How does a binder grip a surface where flexible, positively charged side chains lie among aromatic rings and small nonpolar groups? Covering nonpolar atoms is usually favorable, but pulling water away from a charge costs energy unless a polar partner replaces it. This is the problem posed by a site on a phage head closure protein from Bacteroides.

Target sequence: MQAGQLKDIIEFEKRELITNEFNEQMIEYHKCLTTKAQVEYSSGSRAIENNEMVVNYSPTFNIRYYHNINETMRIKFNNQYYRIVSIQPFKQYQYKRIITELINE

Starting binder, a nanobody (VHH): QVQLQESGGGLVQAGGSLRLSCVASGRISDEDSMVWFRQAPGKERKFVAAISHGETTYAESVKGRFTISRDNAKNTVHLQMNSLKPEDTAVYYCHSDLLSDLGDYWGKGTQVTVSS

Structure prediction before any mutation:
Amino acid sequence: MQAGQLKDIIEFEKRELITNEFNEQMIEYHKCLTTKAQVEYSSGSRAIENNEMVVNYSPTFNIRYYHNINETMRIKFNNQYYRIVSIQPFKQYQYKRIITELINE
Amino acid sequence: QVQLQESGGGLVQAGGSLRLSCVASGRISDEDSMVWFRQAPGKERKFVAAISHGETTYAESVKGRFTISRDNAKNTVHLQMNSLKPEDTAVYYCHSDLLSDLGDYWGKGTQVTVSS
């Protein structure tokens, strides 16, 4: 197992439904894993919103295959949060490739 | 740098149990991943179990029989192996994937032999 290409640190957070003291259901996120990752930016998309050009980047994170993660979790990286779109085997099942979307709203 | 040393291997009959230990020479945190791998003769090294931030993961072939645990005060990770089968015969390696220095550390391995 080679860690030399995993040069960034990312955090995974689990989603948990809770009921607050006012009997309202809320979503809380709790850190459940900190690990190394290779971050790849395959391409950015460009869109026009409110007559301004907006560049959206959808990073892919590659992590060790033995981490128990799922698509209901989110990733924190560089003080930004990313929704997990899909998790795919990568490099003969030595890694997991995680396709994400930025959560910016 | 971290040095890892495994112990607890040996010869055991099928159905028996062994407890492997891996002691780290440097401080490890509960956020660092500690992993057991094994390598049977003539085969590639395969994942057995991992513990990171209190989450445990097991290879399907060992679920329900093996338990990984961590004692951070002693810088030690254990692999409790129950209901051993001849197919579990391998050299077992301790592996640490440290966040602090991005290092990738391996022990020298301990032999486990399960006789029929």
């Amino acid at each position: 197992m080679q860690a030399g290409q995993l040069k960034d640190i990312i955090e995974f957070e689990k989603r948990e439904l809770i009921t607050n003291e006012f009997n309202e259901q809320m979503i809380e996120y709790h850190k459940c894993l900190t690990t190394k990752a290779q971050v790849e930016y395959s391409s950015g998309s460009r869109a026009i919103e409110n007559n301004e050009m907006v560049v959206n980047y959808s990073p892919t994170f590659n992590i060790r295959y033995y981490h128990n993660i799922n698509e209901t979790m989110r990733i924190k990286f560089n003080n930004q949060y990313y929704r997990i779109v899909s998790i795919q085997p990568f490099k003969q099942y030595q890694y997991k490739r995680i396709i994400t979307e930025l959560i910016n709203e | 740098q971290v040095q890892l040393q495994e112990s607890g291997g040996g010869l055991v009959q099928a159905g028996g149990s062994l407890r492997l230990s891996c002691v780290a020479s440097g401080r490890i945190s509960d956020e660092d991943s500690m992993v057991w791998f094994r390598q049977a003769p003539g085969k590639e090294r395969k994942f057995v179990a991992a513990i990171s931030h209190g989450e445990t993961t097991y290879a399907e072939s060992v679920k329900g029989r093996f338990t990984i645990s961590r004692d951070n005060a002693k810088n030690t990770v254990h692999l409790q192996m129950n209901s051993l089968k001849p197919e579990d015969t391998a050299v077992y390696y301790c592996h640490s994937d440290l966040l602090s220095d991005l290092g990738d550390y391996w022990g020298k391995g301990t032999q486990v032999t399960v006789s029929s």

All structures and binding outcomes here come from computational prediction, not from experiment. Residues are numbered sequentially along each chain, not by an antibody scheme. Substitutions are always in the binder, and target residues are labelled as such. Each variant is built on and compared with the parent, the best design so far.

## Variant 1: S33K/L98I

Q: S33 in CDR1 grazes target H67, and the backbone of L98 in CDR3 hydrogen-bonds to target K36. Is the predicted effect of S33K/L98I on affinity enhancing, neutral or detrimental?

A: Strongly detrimental. No reliable complex emerges. Another positive charge may suit this lysine-rich site poorly, though the pair cannot separate the two substitutions.

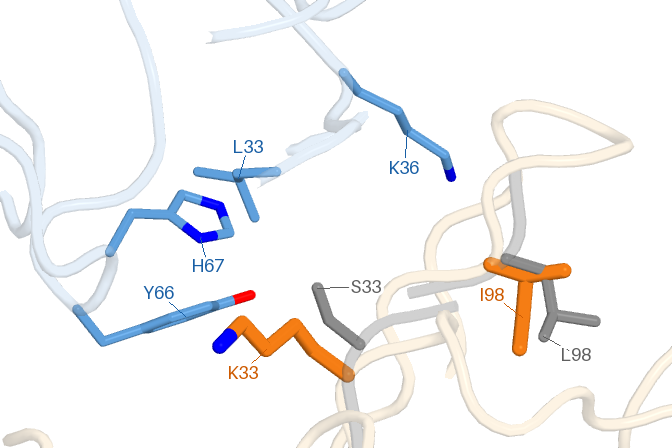
S33K/L98I near target L33, K36, Y66 and H67, with old side chains gray, new ones orange and target residues blue. These views use one predicted model apiece and draw its polar contacts as dashes; the discussion ignores those that don't recur across predictions.

## Variant 2: A50I/D97W

Q: A50 in CDR2 rests against target Y66, while D97 in CDR3 forms salt bridges with target K36 and R64. Would you estimate that A50I/D97W improves, impairs or maintains binding?

A: It likely impairs predicted binding, and the pose is uncertain. Tryptophan puts a bulky, uncharged ring where an acid balanced positive charges, a plausible cause.

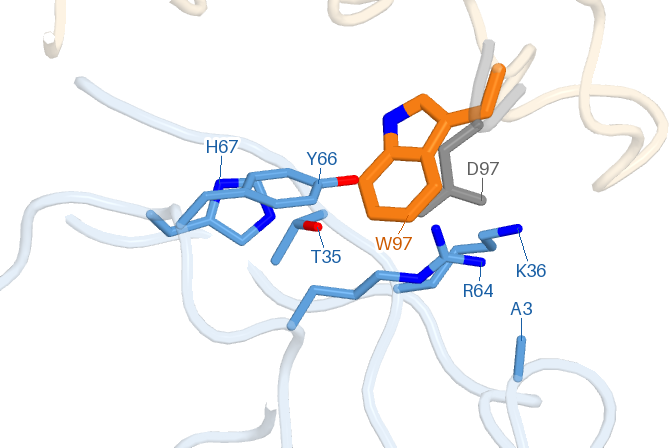
D97W with target K36, R64 and Y66.

## Variant 3: L98I/L99V

Q: L98 bonds to target K36 through its backbone, and L99 lies against target T34 and T35. Is L98I/L99V predicted to improve on the parent?

A: No, it is roughly equal, so the parent stays. I98 only brushes target K36, while V99 meets target I9 and T34. Both positions appear to accept similar aliphatic side chains, which makes S33K the likelier culprit in variant 1.

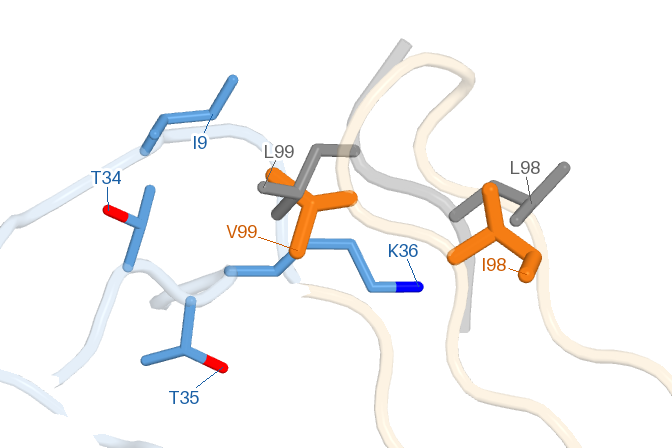
L98I/L99V with target I9, T34, T35 and K36.

## Variant 4: E31K/S33G

Q: In CDR1, E31 makes a salt bridge with target K31, and S33 lightly touches target H67. Does E31K/S33G have better modelled binding than the parent?

A: No, it declines, with no dependable placement on the target. Charge reversal probably sets lysine against lysine, and glycine may also loosen the loop.

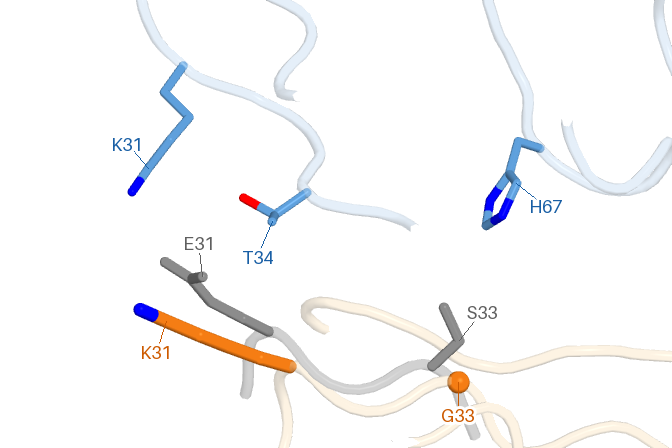
E31K/S33G with target K31, T34 and H67.

## Variant 5: L99P/L102F

Q: L99 covers target T34 and T35. L102, also in CDR3, contacts target I9 and K36 and bonds to the latter through its backbone. How would you classify the predicted effect of L99P/L102F?

A: Detrimental, and the binding mode is unresolved. Proline restricts the backbone and phenylalanine needs more room, so either could disturb the loop.

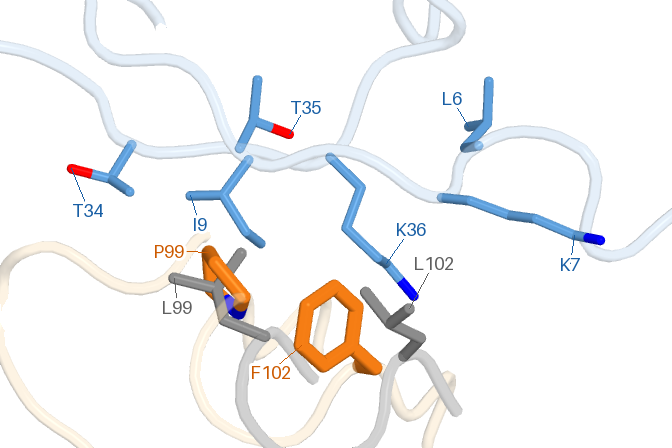
L99P/L102F with target I9, T34, T35 and K36.

## Variant 6: E31V/H95Y

Q: E31 pairs with target K31, and H95 in CDR3 just reaches target Y66. Should E31V/H95Y improve, impair or maintain binding?

A: It is expected to impair it, and no trustworthy pose results. Valine offers the target lysine no polar partner, a possible reason, although tyrosine's share is unknown.

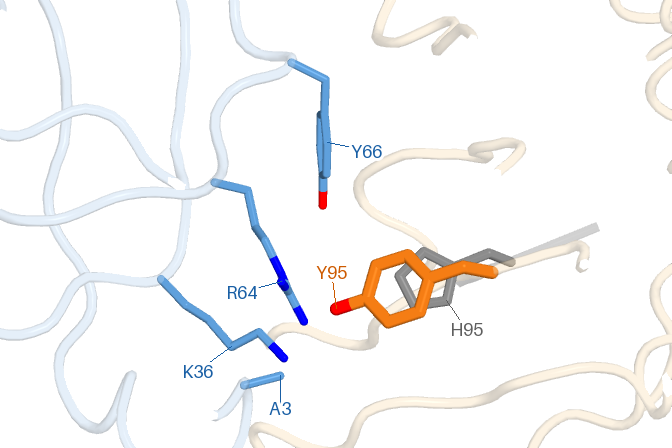
H95Y with target K36, R64 and Y66.

## Variant 7: V35L/L98F

Q: V35 in CDR1 sits against target Y66, and the L98 backbone bonds to target K36. Is V35L/L98F a predicted improvement?

A: No, it is about level and is not kept. L35 still meets target Y66, and F98 skims target K36, which gains a salt bridge with binder D104. Position 98 probably tolerates a ring because its side chain has little to do with the target.

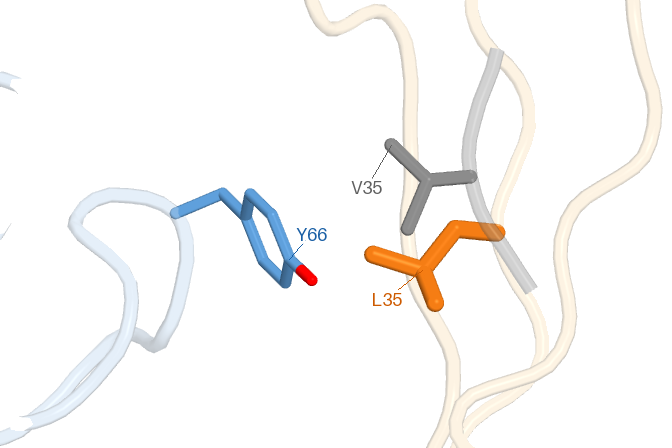
V35L with target Y66.

## Variant 8: E31K/L99F

Q: E31 is paired with target K31, and L99 lies over target T34 and T35. Does modelled binding improve with E31K/L99F?

A: No, it declines sharply, leaving no credible complex. Repulsion from target K31 is again a suspect, and phenylalanine may crowd a spot that accepts leucine or valine.

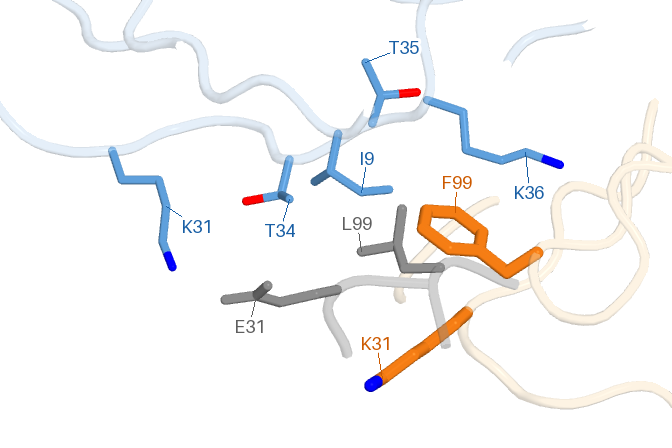
E31K/L99F with target I9, K31, T34 and T35.

## Variant 9: H53G/T57Y

Q: In CDR2, H53 leans on target C32, and T57 hydrogen-bonds to the backbone of target Y66. Is H53G/T57Y predicted to be enhancing, neutral or detrimental?

A: Detrimental, with the pose in doubt. Tyrosine may be too long to keep the backbone bond, while glycine removes a side chain and adds flexibility.

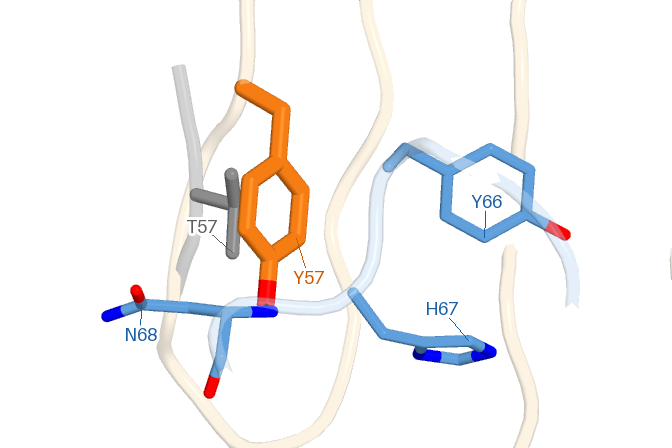
T57Y with target Y66, H67 and N68.

## Variant 10: A50V/D97E

Q: A50 touches target Y66, and D97 bridges target K36 and R64. Do you expect A50V/D97E to improve, impair or maintain binding?

A: It greatly improves predicted binding and becomes the parent. V50 stays against target Y66. E97 keeps the salt bridge to target R64 and adds hydrogen bonds to target T35, Y66 and H67, while binder D104 takes over pairing with target K36.

Glutamate's extra methylene probably brings the same charge within reach of new partners, and valine may fit the ring more snugly. Neither is tested alone.

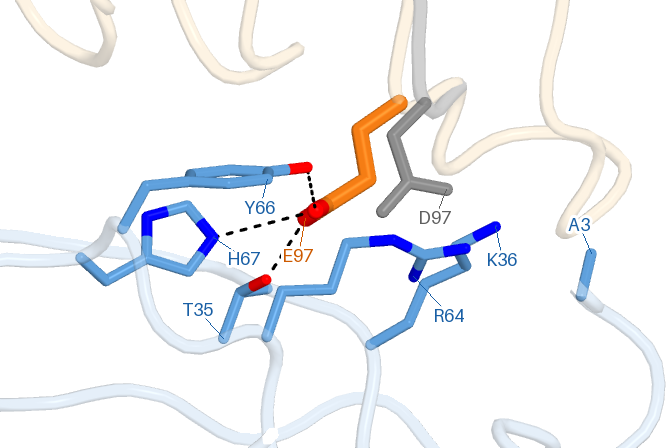
D97E with target T35, K36, R64, Y66 and H67.

## Variant 11: T57N/H95Y

Q: In this parent, T57 rests on target N68, and H95 grazes target R64 and Y66. Is T57N/H95Y predicted to be an improvement?

A: Yes, and both substitutions carry forward. N57 keeps the contact with target N68 and hydrogen-bonds to the backbone of target Y66, while Y95 bonds to target R64. Better-placed polar groups may explain the gain. H95Y also appears in variant 6, so that loss may reflect E31V or the different parent.

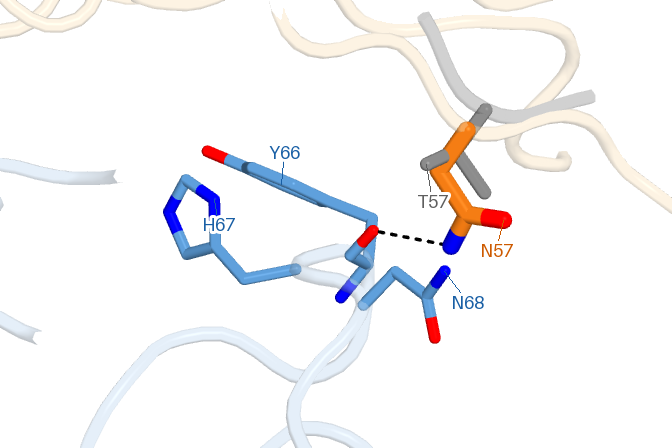
T57N with target Y66, H67 and N68.

## Variant 12: E31Q/H53D

Q: E31 now bonds to target T34 as well as pairing with target K31, and H53 skims target K31 and C32. Does E31Q/H53D have improved modelled binding?

A: No, it is on a par, and the parent remains. Q31 and D53 make only glancing contacts, and binder E97 loses its salt bridge to target R64. The charge at 31 therefore seems dispensable here, unless the new acid at 53 compensates.

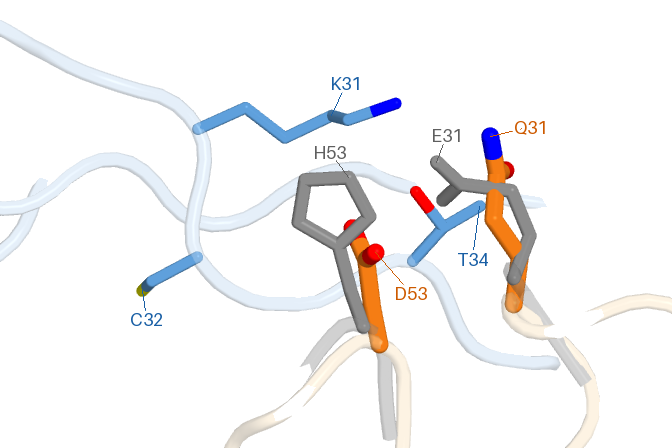
E31Q/H53D with target K31, C32 and T34.

## Variant 13: E55Y/E97W

Q: E55 in CDR2 pairs with target K14 and touches target C32. E97 bonds to target T35 and Y66 and pairs with target R64. How would you classify the predicted effect of E55Y/E97W?

A: Strongly detrimental, without a reliable pose. As in variant 2, tryptophan at 97 probably disrupts a polar network, though the tyrosine may contribute.

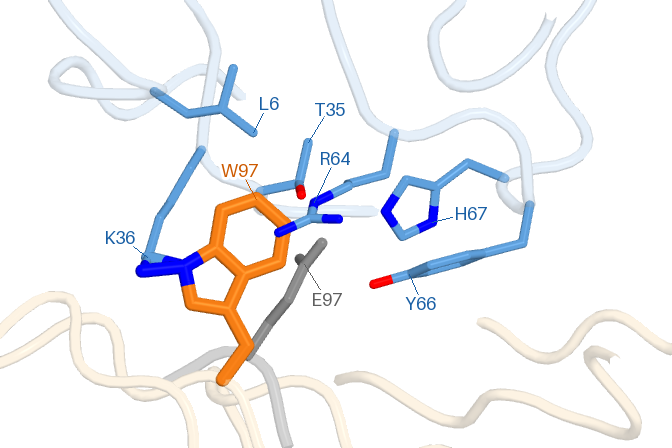
E97W with target T35, K36, R64, Y66 and H67.

## Variant 14: E55W/L98V

Q: E55 has its salt bridge to target K14 and its contact with target C32, while L98 only brushes target K36. Will E55W/L98V improve, impair or maintain binding?

A: It likely improves predicted binding, and this is the new parent. W55 spreads across target K14, C32, N68 and M73 and hydrogen-bonds to the backbone of target N68. V98 remains marginal, and binder Y95 and E97 lose their bonds to target R64.

The contacts point to tryptophan, whose indole can cover nonpolar atoms, including lysine's hydrocarbon stem, while donating a hydrogen bond.

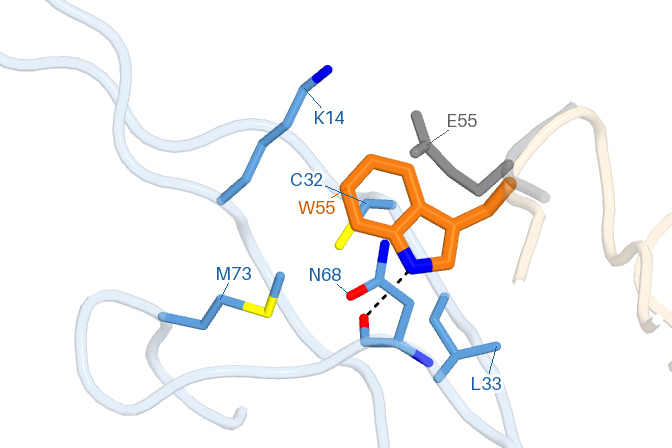
E55W with target K14, C32, N68 and M73.

## Variant 15: H53G/N57Y

Q: H53 now has no persistent target contact, and N57 bonds to the backbone of target Y66 beside target N68. Is H53G/N57Y predicted to beat the parent?

A: No, it is a step backward. G53 also makes no lasting contact. Y57 lies against target Y66 and N68 without the backbone bond, and binder W55 loses its packing against target N68. The ring may crowd its neighbor, but glycine accompanies it here and in variant 9, so blame stays unassigned.

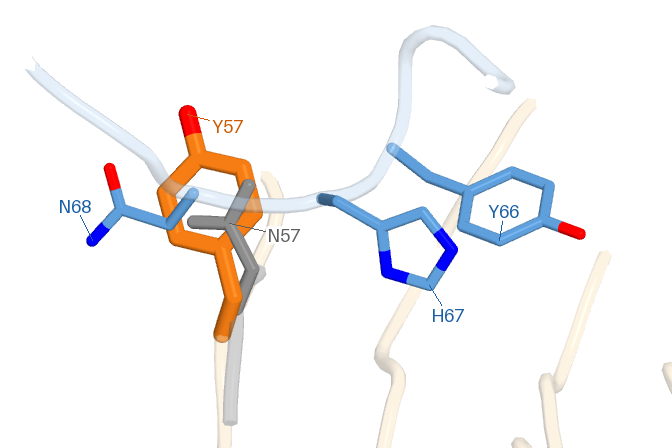
N57Y with target Y66, H67 and N68.

## Variant 16: S33D/W55E

Q: S33 grazes target H67, and W55 covers target K14, C32, N68 and M73. Is modelled binding better with S33D/W55E?

A: No, it declines steeply. E55 scarcely reaches target C32 and does not recover its old salt bridge. D33 bonds to target T35, Y66 and H67, while binder E97 loses its bonds to the last two and regains target R64. The acids may compete for partners, compounding the loss of the indole.

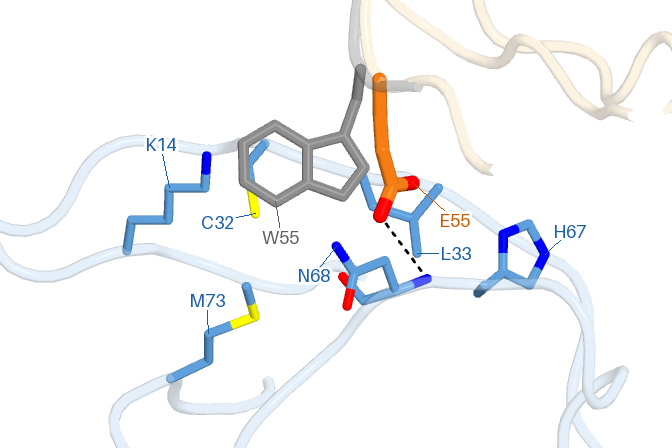
W55E with target K14, C32, N68 and M73.

## Variant 17: W55T/L102K

Q: W55 spans the patch around target M73, and L102 lies along target K7, I9 and K36. Is W55T/L102K expected to enhance affinity, leave it unchanged or reduce it?

A: The prediction is a reduction. T55 makes only a hydrogen bond to the backbone of target C32. K102 preserves leucine's contacts and adds a bond to the backbone of target K7. The uncovered patch at 55 seems the likelier cause, although extra positive charge could also cost something.

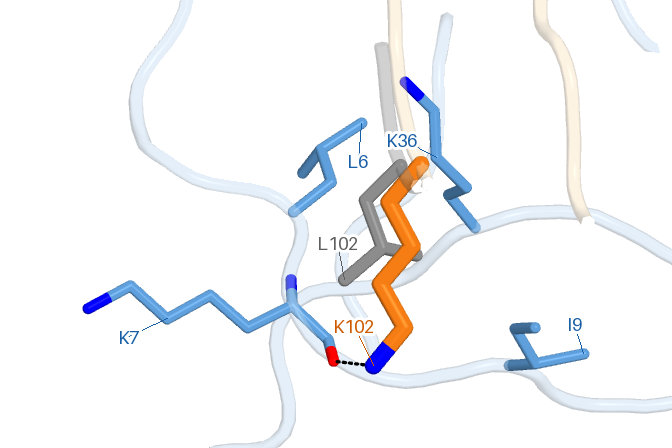
L102K with target L6, K7, I9 and K36.

## What this target wants

The best design is variant 14, carrying A50V/E55W/T57N/H95Y/D97E/L98V. Its modelled interface is confident, and it is predicted to bind far better than the start.

Final sequence: QVQLQESGGGLVQAGGSLRLSCVASGRISDEDSMVWFRQAPGKERKFVAVISHGWTNYAESVKGRFTISRDNAKNTVHLQMNSLKPEDTAVYYCYSEVLSDLGDYWGKGTQVTVSS

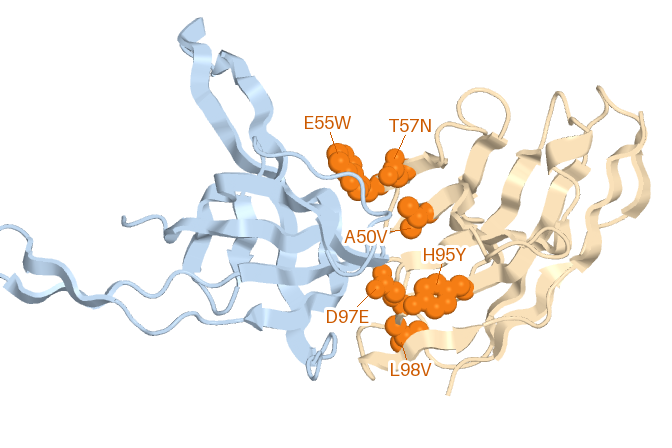
The final complex, with the target pale blue, the binder pale orange and side chains that differ from the start as orange spheres.

The predictions favor a nonpolar cradle for target Y66, formed by binder V35, V50, Y95 and framework residues F37 and F47. Beside it, they favor glutamate at binder 97, bonding to target Y66 and H67, and a compact polar residue at 57, preferably asparagine, bonding to the target backbone. At 55 they favor tryptophan, which covers the patch formed by target K14, C32, N68 and M73.

In CDR3, aliphatic side chains suit 99 and 102 near target I9, while target K36 is held by binder D104 and the backbones of L102 and G103. Position 98 accepts varied hydrophobic residues. Position 31 appears to want a polar, non-positive side chain facing target K31.

The predictions argue against lysine at 31, replacing S33, tryptophan at 97, proline or phenylalanine at 99, shrinking W55, and glycine at 53 combined with tyrosine at 57. Because all substitutions come in pairs, these preferences are inferences, firmest where a pattern recurs with different partners.